The target is the bacterial toxin YoeB: MMEIKELRDDLKLYLKKHNLLKKYNKAKGLFENNPLHPSLNTEILEPKHRLIYSFRIDIQYRAIFLYIDDNEIEIIAITNHYK

The starting design is a minibinder of 94 residues: SSEELAKTLAEAVEELKDKPIIIMFYLVGYLVGRLKEEAQASGKASVNVSEVVEKAYYVTKDIYEKKGKDNEDVNDFFAFLEKSYKEIKEAISQ

The two are predicted to dock like this:
């Protein structure tokens, strides 16, 4: 089962600022159960060699993440400007 | 280890200078944050780590001042990076 590391404080504030807290928690639950859940639209980002990915929080926002080990990821940004 | 993270950060900063895309800003912020956590946990950071973080701060600040002021996400990123850099310096000077 996949785990998402506790969010940095700035990212928690970002979720609150943009009214994304409930949507993030829903997406987190889906991701931890199945990172390939269709509603997440999980994808690798450019530059691909850095192995940075995103999953959808809602139609506008994505969580940007990387793997810190086989079963754990860290969110490095929450944004609607990722490409 | 802190040395491995610092090496990765130095490489990411050089890549950011060459191609300043938002994903690389996020990666730099992550790496600085990880180095901050290690400095806080140990109460110290090596001179090499300190120099790499300082370079990361000034390179991203230069790019931010030229391009990033009109983008909310870049503004938030720079605020995070600046706070993290100061916290690393405080951990070293303790």
């Amino acid at each position: 089962m996949m785990e998402i590391k506790e969010l940095r404080d700035d990212l928690k504030l970002y979720l609150k600022k943009h009214n994304l807290l409930k949507k993030y928690n829903k997406a987190k639950g889906l991701f931890e159960n199945n990172p390939l859940h269709p509603s997440l639209n999980t994808e690798i980002l450019e530059p691909k060699h850095r192995l940075i990915y995103s999953f959808r929080i809602d139609i506008q926002y994505r969580a940007i993440f990387l793997y810190i080990d086989d079963n754990e990821i860290e969110i490095i940004a929450i944004t609607n400007h990722y490409k | 280890s802190s040395e491995e993270l610092a090496k990765t950060l130095a490489e990411a900063v050089e890549e950011l200078k060459d191609k300043p895309i938002i994903i690389m800003f996020y990666l730099v912020g992550y790496l600085v944050g990880r180095l901050k956590e290690e400095a806080q946990a140990s109460g110290k950071a090596s001179v090499n780590v300190s120099e790499v973080v300082e370079k990361a701060y000034y390179v991203t600040k230069d790019i931010y001042e030229k391009k990033g002021k009109d983008n909310e996400d870049v503004n938030d990123f720079f605020a995070f990076l600046e706070k993290s850099y100061k916290e690393i310096k405080e951990a070293i000077s303790q």

The site centres on a hydrophobic patch formed by target strand residues I64, L66 and I76 and loop residues L45 and I52. Binder helix 2 lies across it with I23, Y26, L27 and Y30. Binder helix 1 reaches target H49 and R50, while helix 4 meets target R8, D10, Y14 and T79.

All structures and binding changes here come from computation, with nothing measured in the lab. Each variant mutates the binder and is compared with the baseline, the best design so far.

The first mutation, L27→Y, replaces a helix 2 leucine that rests against target R50 and I52. It is predicted to strengthen binding and becomes the baseline. The tyrosine keeps both partners and adds target L66, probably because its larger ring spans more of the patch.

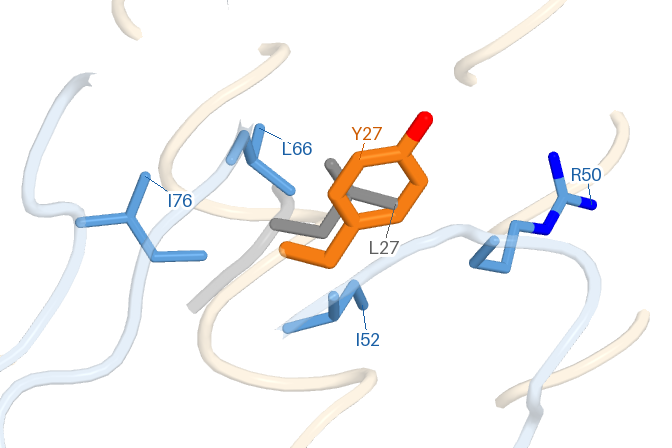
L27→Y is shown with the old side chain gray, the new one orange, and target R50, I52, L66 and I76 blue. In every panel, a dashed line is a polar contact in that particular model; the text counts only contacts that most of the models share.

I23→Y enlarges a helix 2 residue touching target L45, I52 and Y82. Predicted binding weakens, so isoleucine stays. The tyrosine adds target I64 and binder I21 reaches target E46, but binder I22 loses target Y82. The ring may fit only by displacing its neighbours.

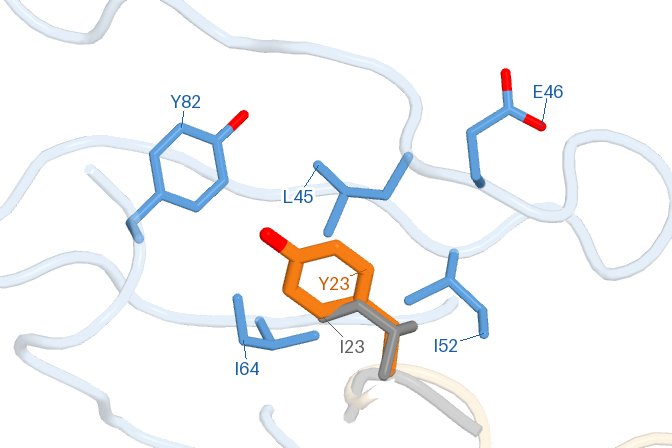
I23→Y appears among target L45, E46, I52, I64 and Y82.

In helix 1, E15→H replaces a glutamate that hydrogen-bonds to target H49 and forms a salt bridge with target R50. Binding is predicted to weaken sharply. Histidine makes no lasting contact; shorter and mostly uncharged, it presumably cannot stand in for a carboxylate facing arginine.

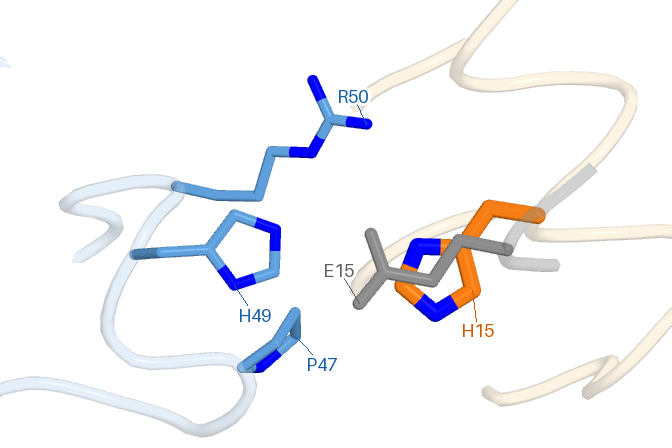
E15→H is drawn with target P47, H49 and R50.

E11→L/F77→V alters two marginal positions: binder E11 in helix 1 grazes target R50, and binder F77 in helix 4 grazes target R8 and I76. The pair strengthens predicted binding, and both are carried forward. Leucine still only brushes target R50, and valine has no steady target partner. The contacts neither explain the gain nor assign it to one mutation.

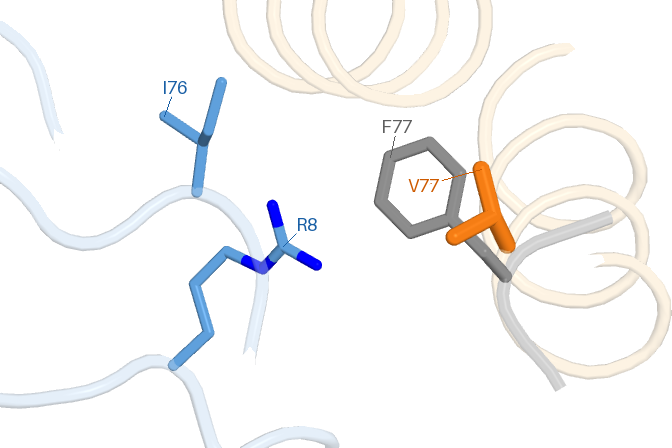
F77→V is seen beside target R8 and I76.

A12→S adds a hydroxyl to a helix 1 alanine that scarcely reaches target R50. Modelled binding becomes much weaker, with no reliable placement of the binder. So faint a contact explains little, though serine's polarity and lower helix propensity might disturb the binder's own fold.

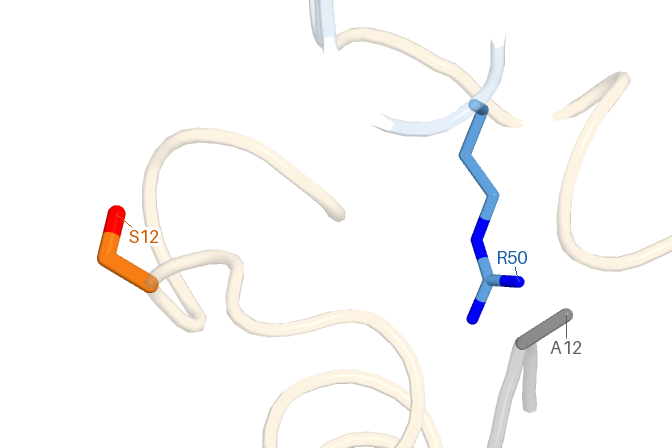
A12→S, laid onto the earlier design's pose, is shown near target R50.

I22→T/M24→W changes two helix 2 residues, the isoleucine lying against target H81 and Y82 and the methionine against target P47. A large loss of binding is predicted, and the bound arrangement becomes uncertain. Lost hydrophobic surface at 22 or excess bulk at 24 could be responsible.

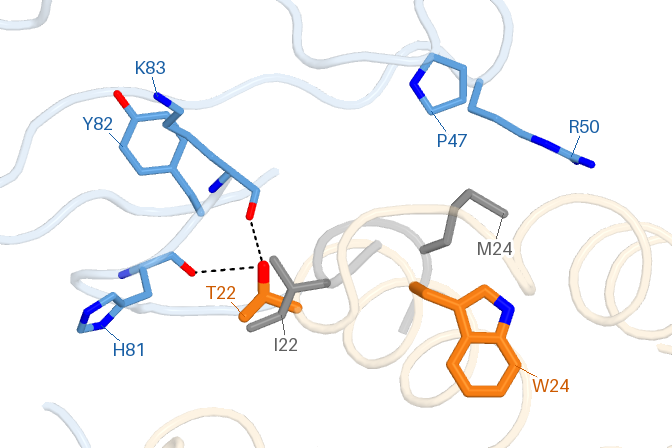
I22→T/M24→W appears with target P47, R50, H81, Y82 and K83.

Y26→A removes a helix 2 ring that contacts target I64, A77 and T79 and hydrogen-bonds to target T79 and the H81 backbone. The mutation is predicted to strengthen binding and joins the baseline. Alanine touches target I76, binder L16 and K19 gain target P47, and binder I22 gains target T79, although binder I23, M24 and F80 give up some packing. The small side chain may let the binder settle in a way that outweighs the lost hydrogen bonds.

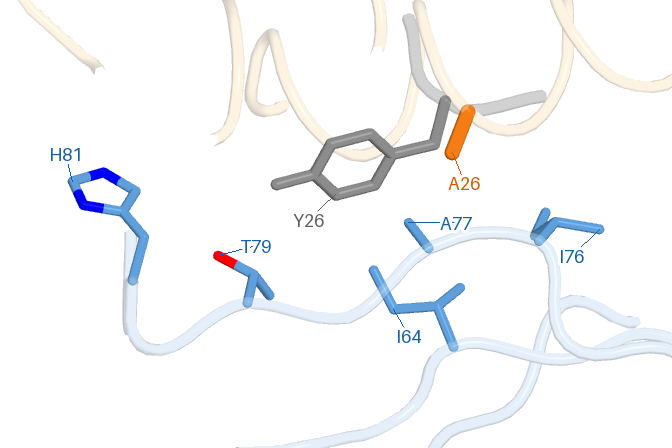
Y26→A is shown with target I64, I76, A77, T79 and H81.

Y27→F/D73→E removes the hydroxyl from the ring facing target R50, I52 and L66, and lengthens a helix 4 aspartate hydrogen-bonded to target Y14, T79 and the N80 backbone. Computed binding is weaker. Phenylalanine keeps the ring's partners, but glutamate retains only the T79 hydrogen bond, and binder D76 loses its salt bridge to target K17. The longer acid may fit less well, though the missing hydroxyl could also matter.

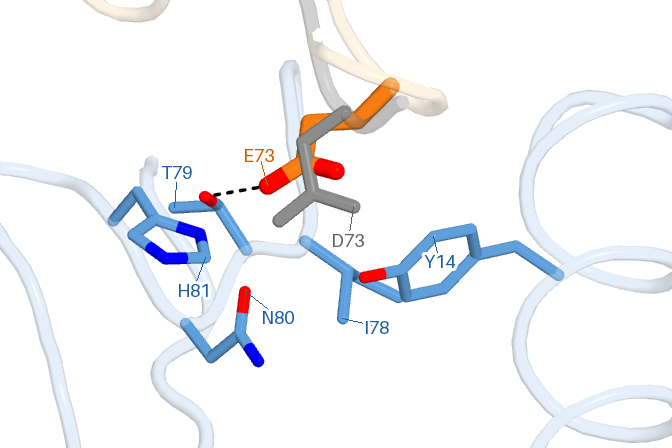
D73→E is drawn among target Y14, I78, T79, N80 and H81.

I22→H/Y27→K replaces the helix 2 isoleucine now on target T79 and the tyrosine on target R50, I52 and L66. Predicted binding weakens greatly, and no dependable complex emerges. A lysine beside arginine and hydrophobic side chains is a plausible cause, but its effect cannot be separated from the histidine's.

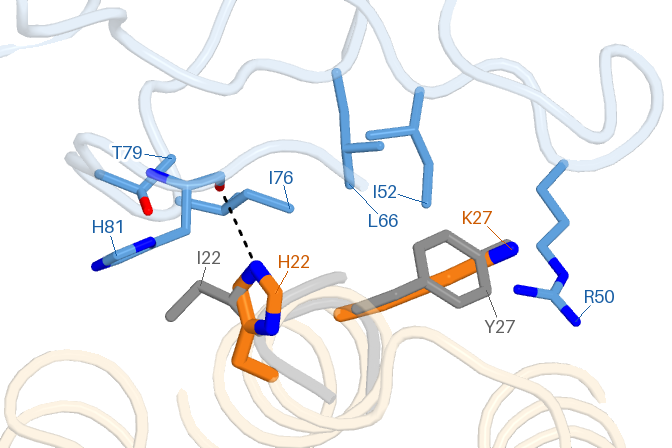
I22→H/Y27→K appears with target R50, I52, L66, I76, T79 and H81.

In helix 4, D73→V/D76→W exchanges two aspartates, the first hydrogen-bonded to target Y14, T79 and N80, the second paired with target K17. Predicted binding is about the same, and the baseline stands. Valine rests on target T79, tryptophan covers target L13 and Y14, and binder E72 gains a hydrogen bond to target H18. These contacts seem to offset the lost polar ones.

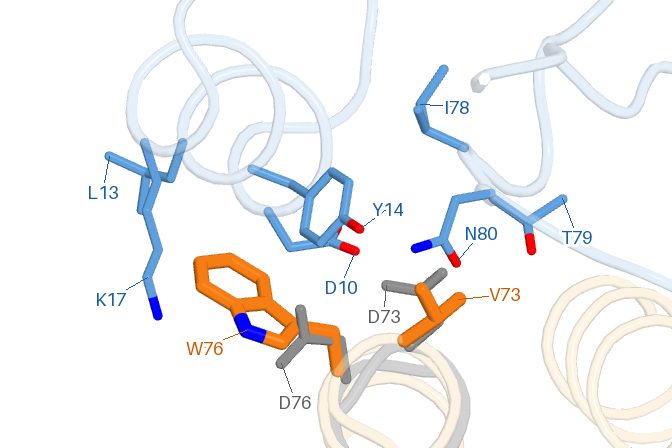
D73→V/D76→W is shown with target residues including L13, Y14, K17, T79 and N80.

A26→M/D76→W combines that tryptophan, again replacing the partner of target K17, with a longer residue where alanine touches target I76. Modelled binding hardly changes, so neither is kept. Methionine reaches target A77 and T79, and tryptophan again meets target L13 and Y14. The contacts that binder L16, K19 and I22 gained with alanine disappear while some earlier ones return, suggesting an even trade.

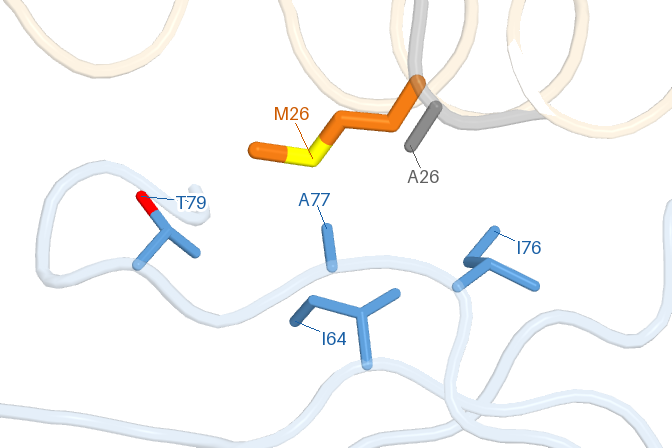
A26→M is seen with target I64, I76, A77 and T79.

K19→F alters a loop lysine lying against target E46 and P47. No real change in binding is predicted, and lysine stays. The ring keeps both partners, which suggests that packing matters more than charge here. Elsewhere, binder Y30 gains target I68, while binder I23 loses target I64 and binder D76 loses its salt bridge.

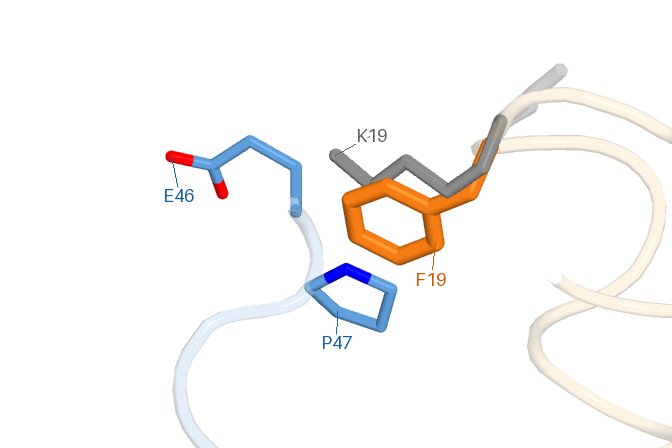
K19→F is drawn beside target E46 and P47.

N71→M replaces a loop asparagine that only skims target H81. Binding is predicted to be far weaker. Methionine finds no stable partner and the binder shifts, parting its I23 from target I64 and its D73 from hydrogen bonds with target Y14 and N80. The asparagine may help shape the loop leading into helix 4.

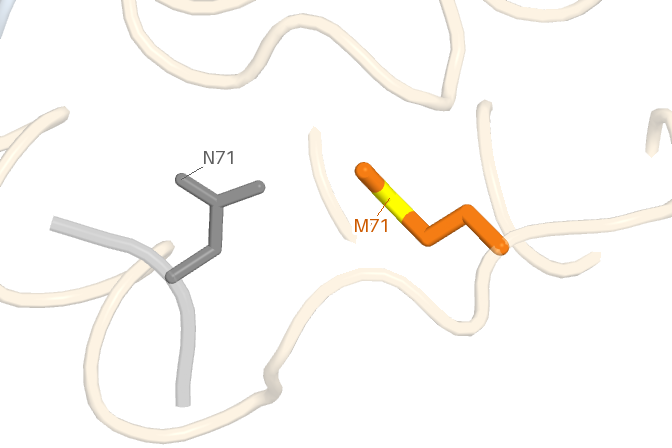
N71→M is shown with the old binder laid onto the new pose and no target residue near enough to draw.

A26→W/Y30→E changes the helix 2 alanine on target I76 and the tyrosine on target L66, E74 and I76. The pair severely weakens computed binding, leaving the binder's position unresolved. Tryptophan may crowd the strands, and glutamate would trade aromatic packing for a like charge near target E74; either could account for the loss.

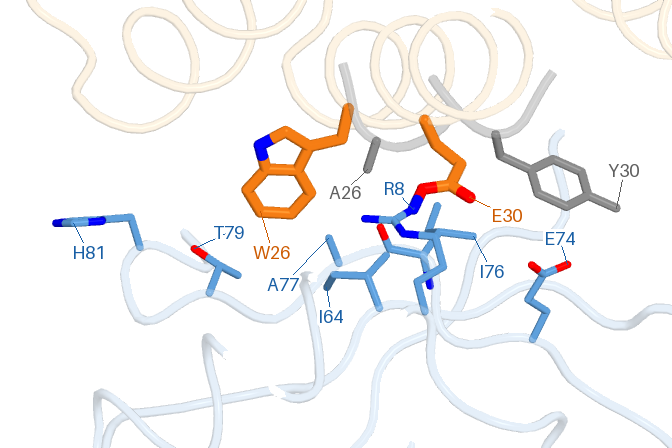
A26→W/Y30→E appears with target residues including I64, E74, I76, A77 and T79.

F80→L trims a helix 4 residue that leans on target R8. Predicted binding holds level, and the baseline is retained. Leucine keeps that contact, so a ring seems unnecessary. Binder D73 loses its bonds to target Y14 and N80, and binder D76 its salt bridge, perhaps balanced by new packing from binder I22, N71 and E72.

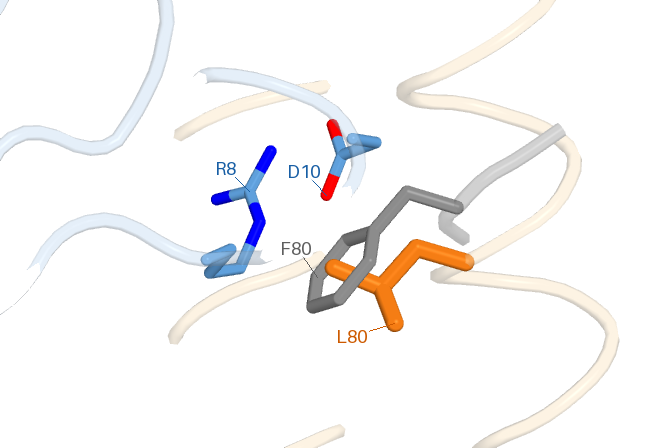
F80→L is seen next to target R8 and D10.

Y27→R replaces the ring against target R50, I52 and L66. Modelled binding weakens markedly. Arginine still touches target I52 but brings a positive charge close to target R50, and binder E15 loses its hydrogen bond to target H49. Repulsion and lost packing probably outweigh a new salt bridge between binder D18 and target R50.

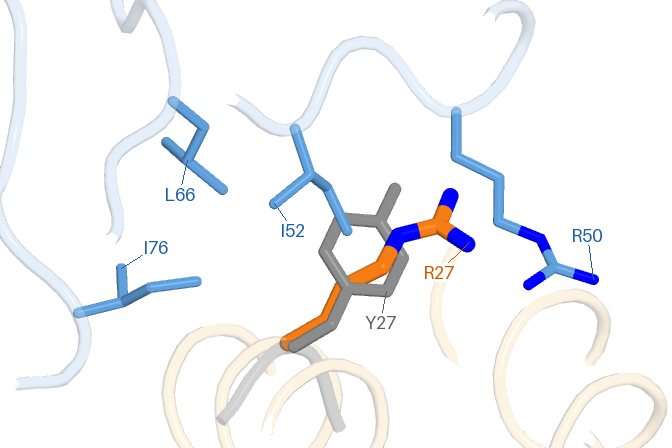
Y27→R is drawn with target R50, I52, L66 and I76.

A26→K/N71→Y mutates the alanine touching target I76 and the loop asparagine at the edge of target H81. Much weaker binding is predicted, with no trustworthy bound structure. Burying a charge at 26 could be costly, and the earlier methionine variant suggests that losing binder N71 may contribute too.

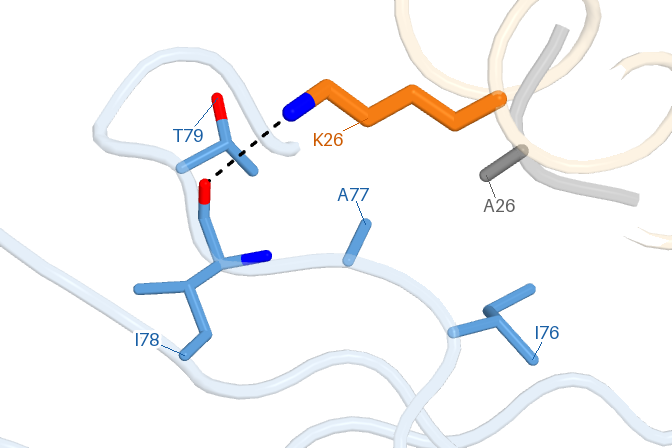
A26→K is shown near target I76, A77, I78 and T79.

The best design overall carries E11→L/Y26→A/L27→Y/F77→V and is predicted to bind far more strongly than the start, with a confidently modelled interface: SSEELAKTLALAVEELKDKPIIIMFAYVGYLVGRLKEEAQASGKASVNVSEVVEKAYYVTKDIYEKKGKDNEDVNDVFAFLEKSYKEIKEAISQ

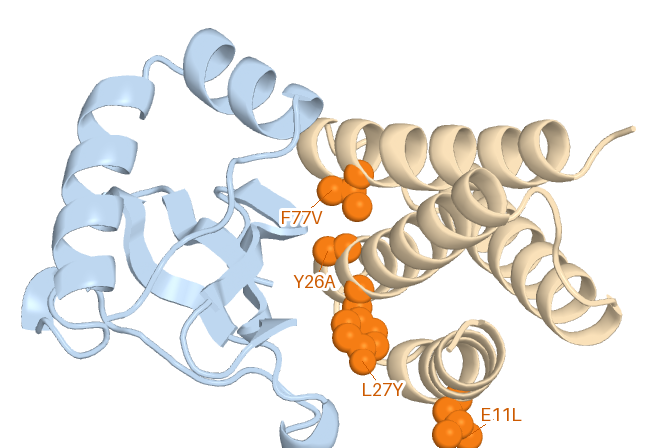
The final complex shows the target in pale blue, the binder in pale orange, and side chains that differ from the start as orange spheres.

Against YoeB, the predictions favor a largely hydrophobic helix 2. Binder I23 fits target L45 and I64, binder Y27 spans target R50, I52 and L66, and binder Y30 covers target L66, E74 and I76. At binder position 26, alanine is preferred to tyrosine, while methionine is tolerated alongside D76→W.

Around this core, they favor an acid at binder position 15 for target H49 and R50, and retention of binder A12 and N71 despite their faint contacts. Helix 4 appears more permissive: aspartates at 73 and 76 suit target Y14, T79 and K17, but a valine and tryptophan pair does about as well. The single changes to avoid are tyrosine at 23, arginine at 27, histidine at 15, serine at 12 and methionine at 71. Polar residues at 22, tryptophan at 24 or 26, lysine at 26 or 27 and glutamate at 30 or 73 are also suspect, though only from paired mutations.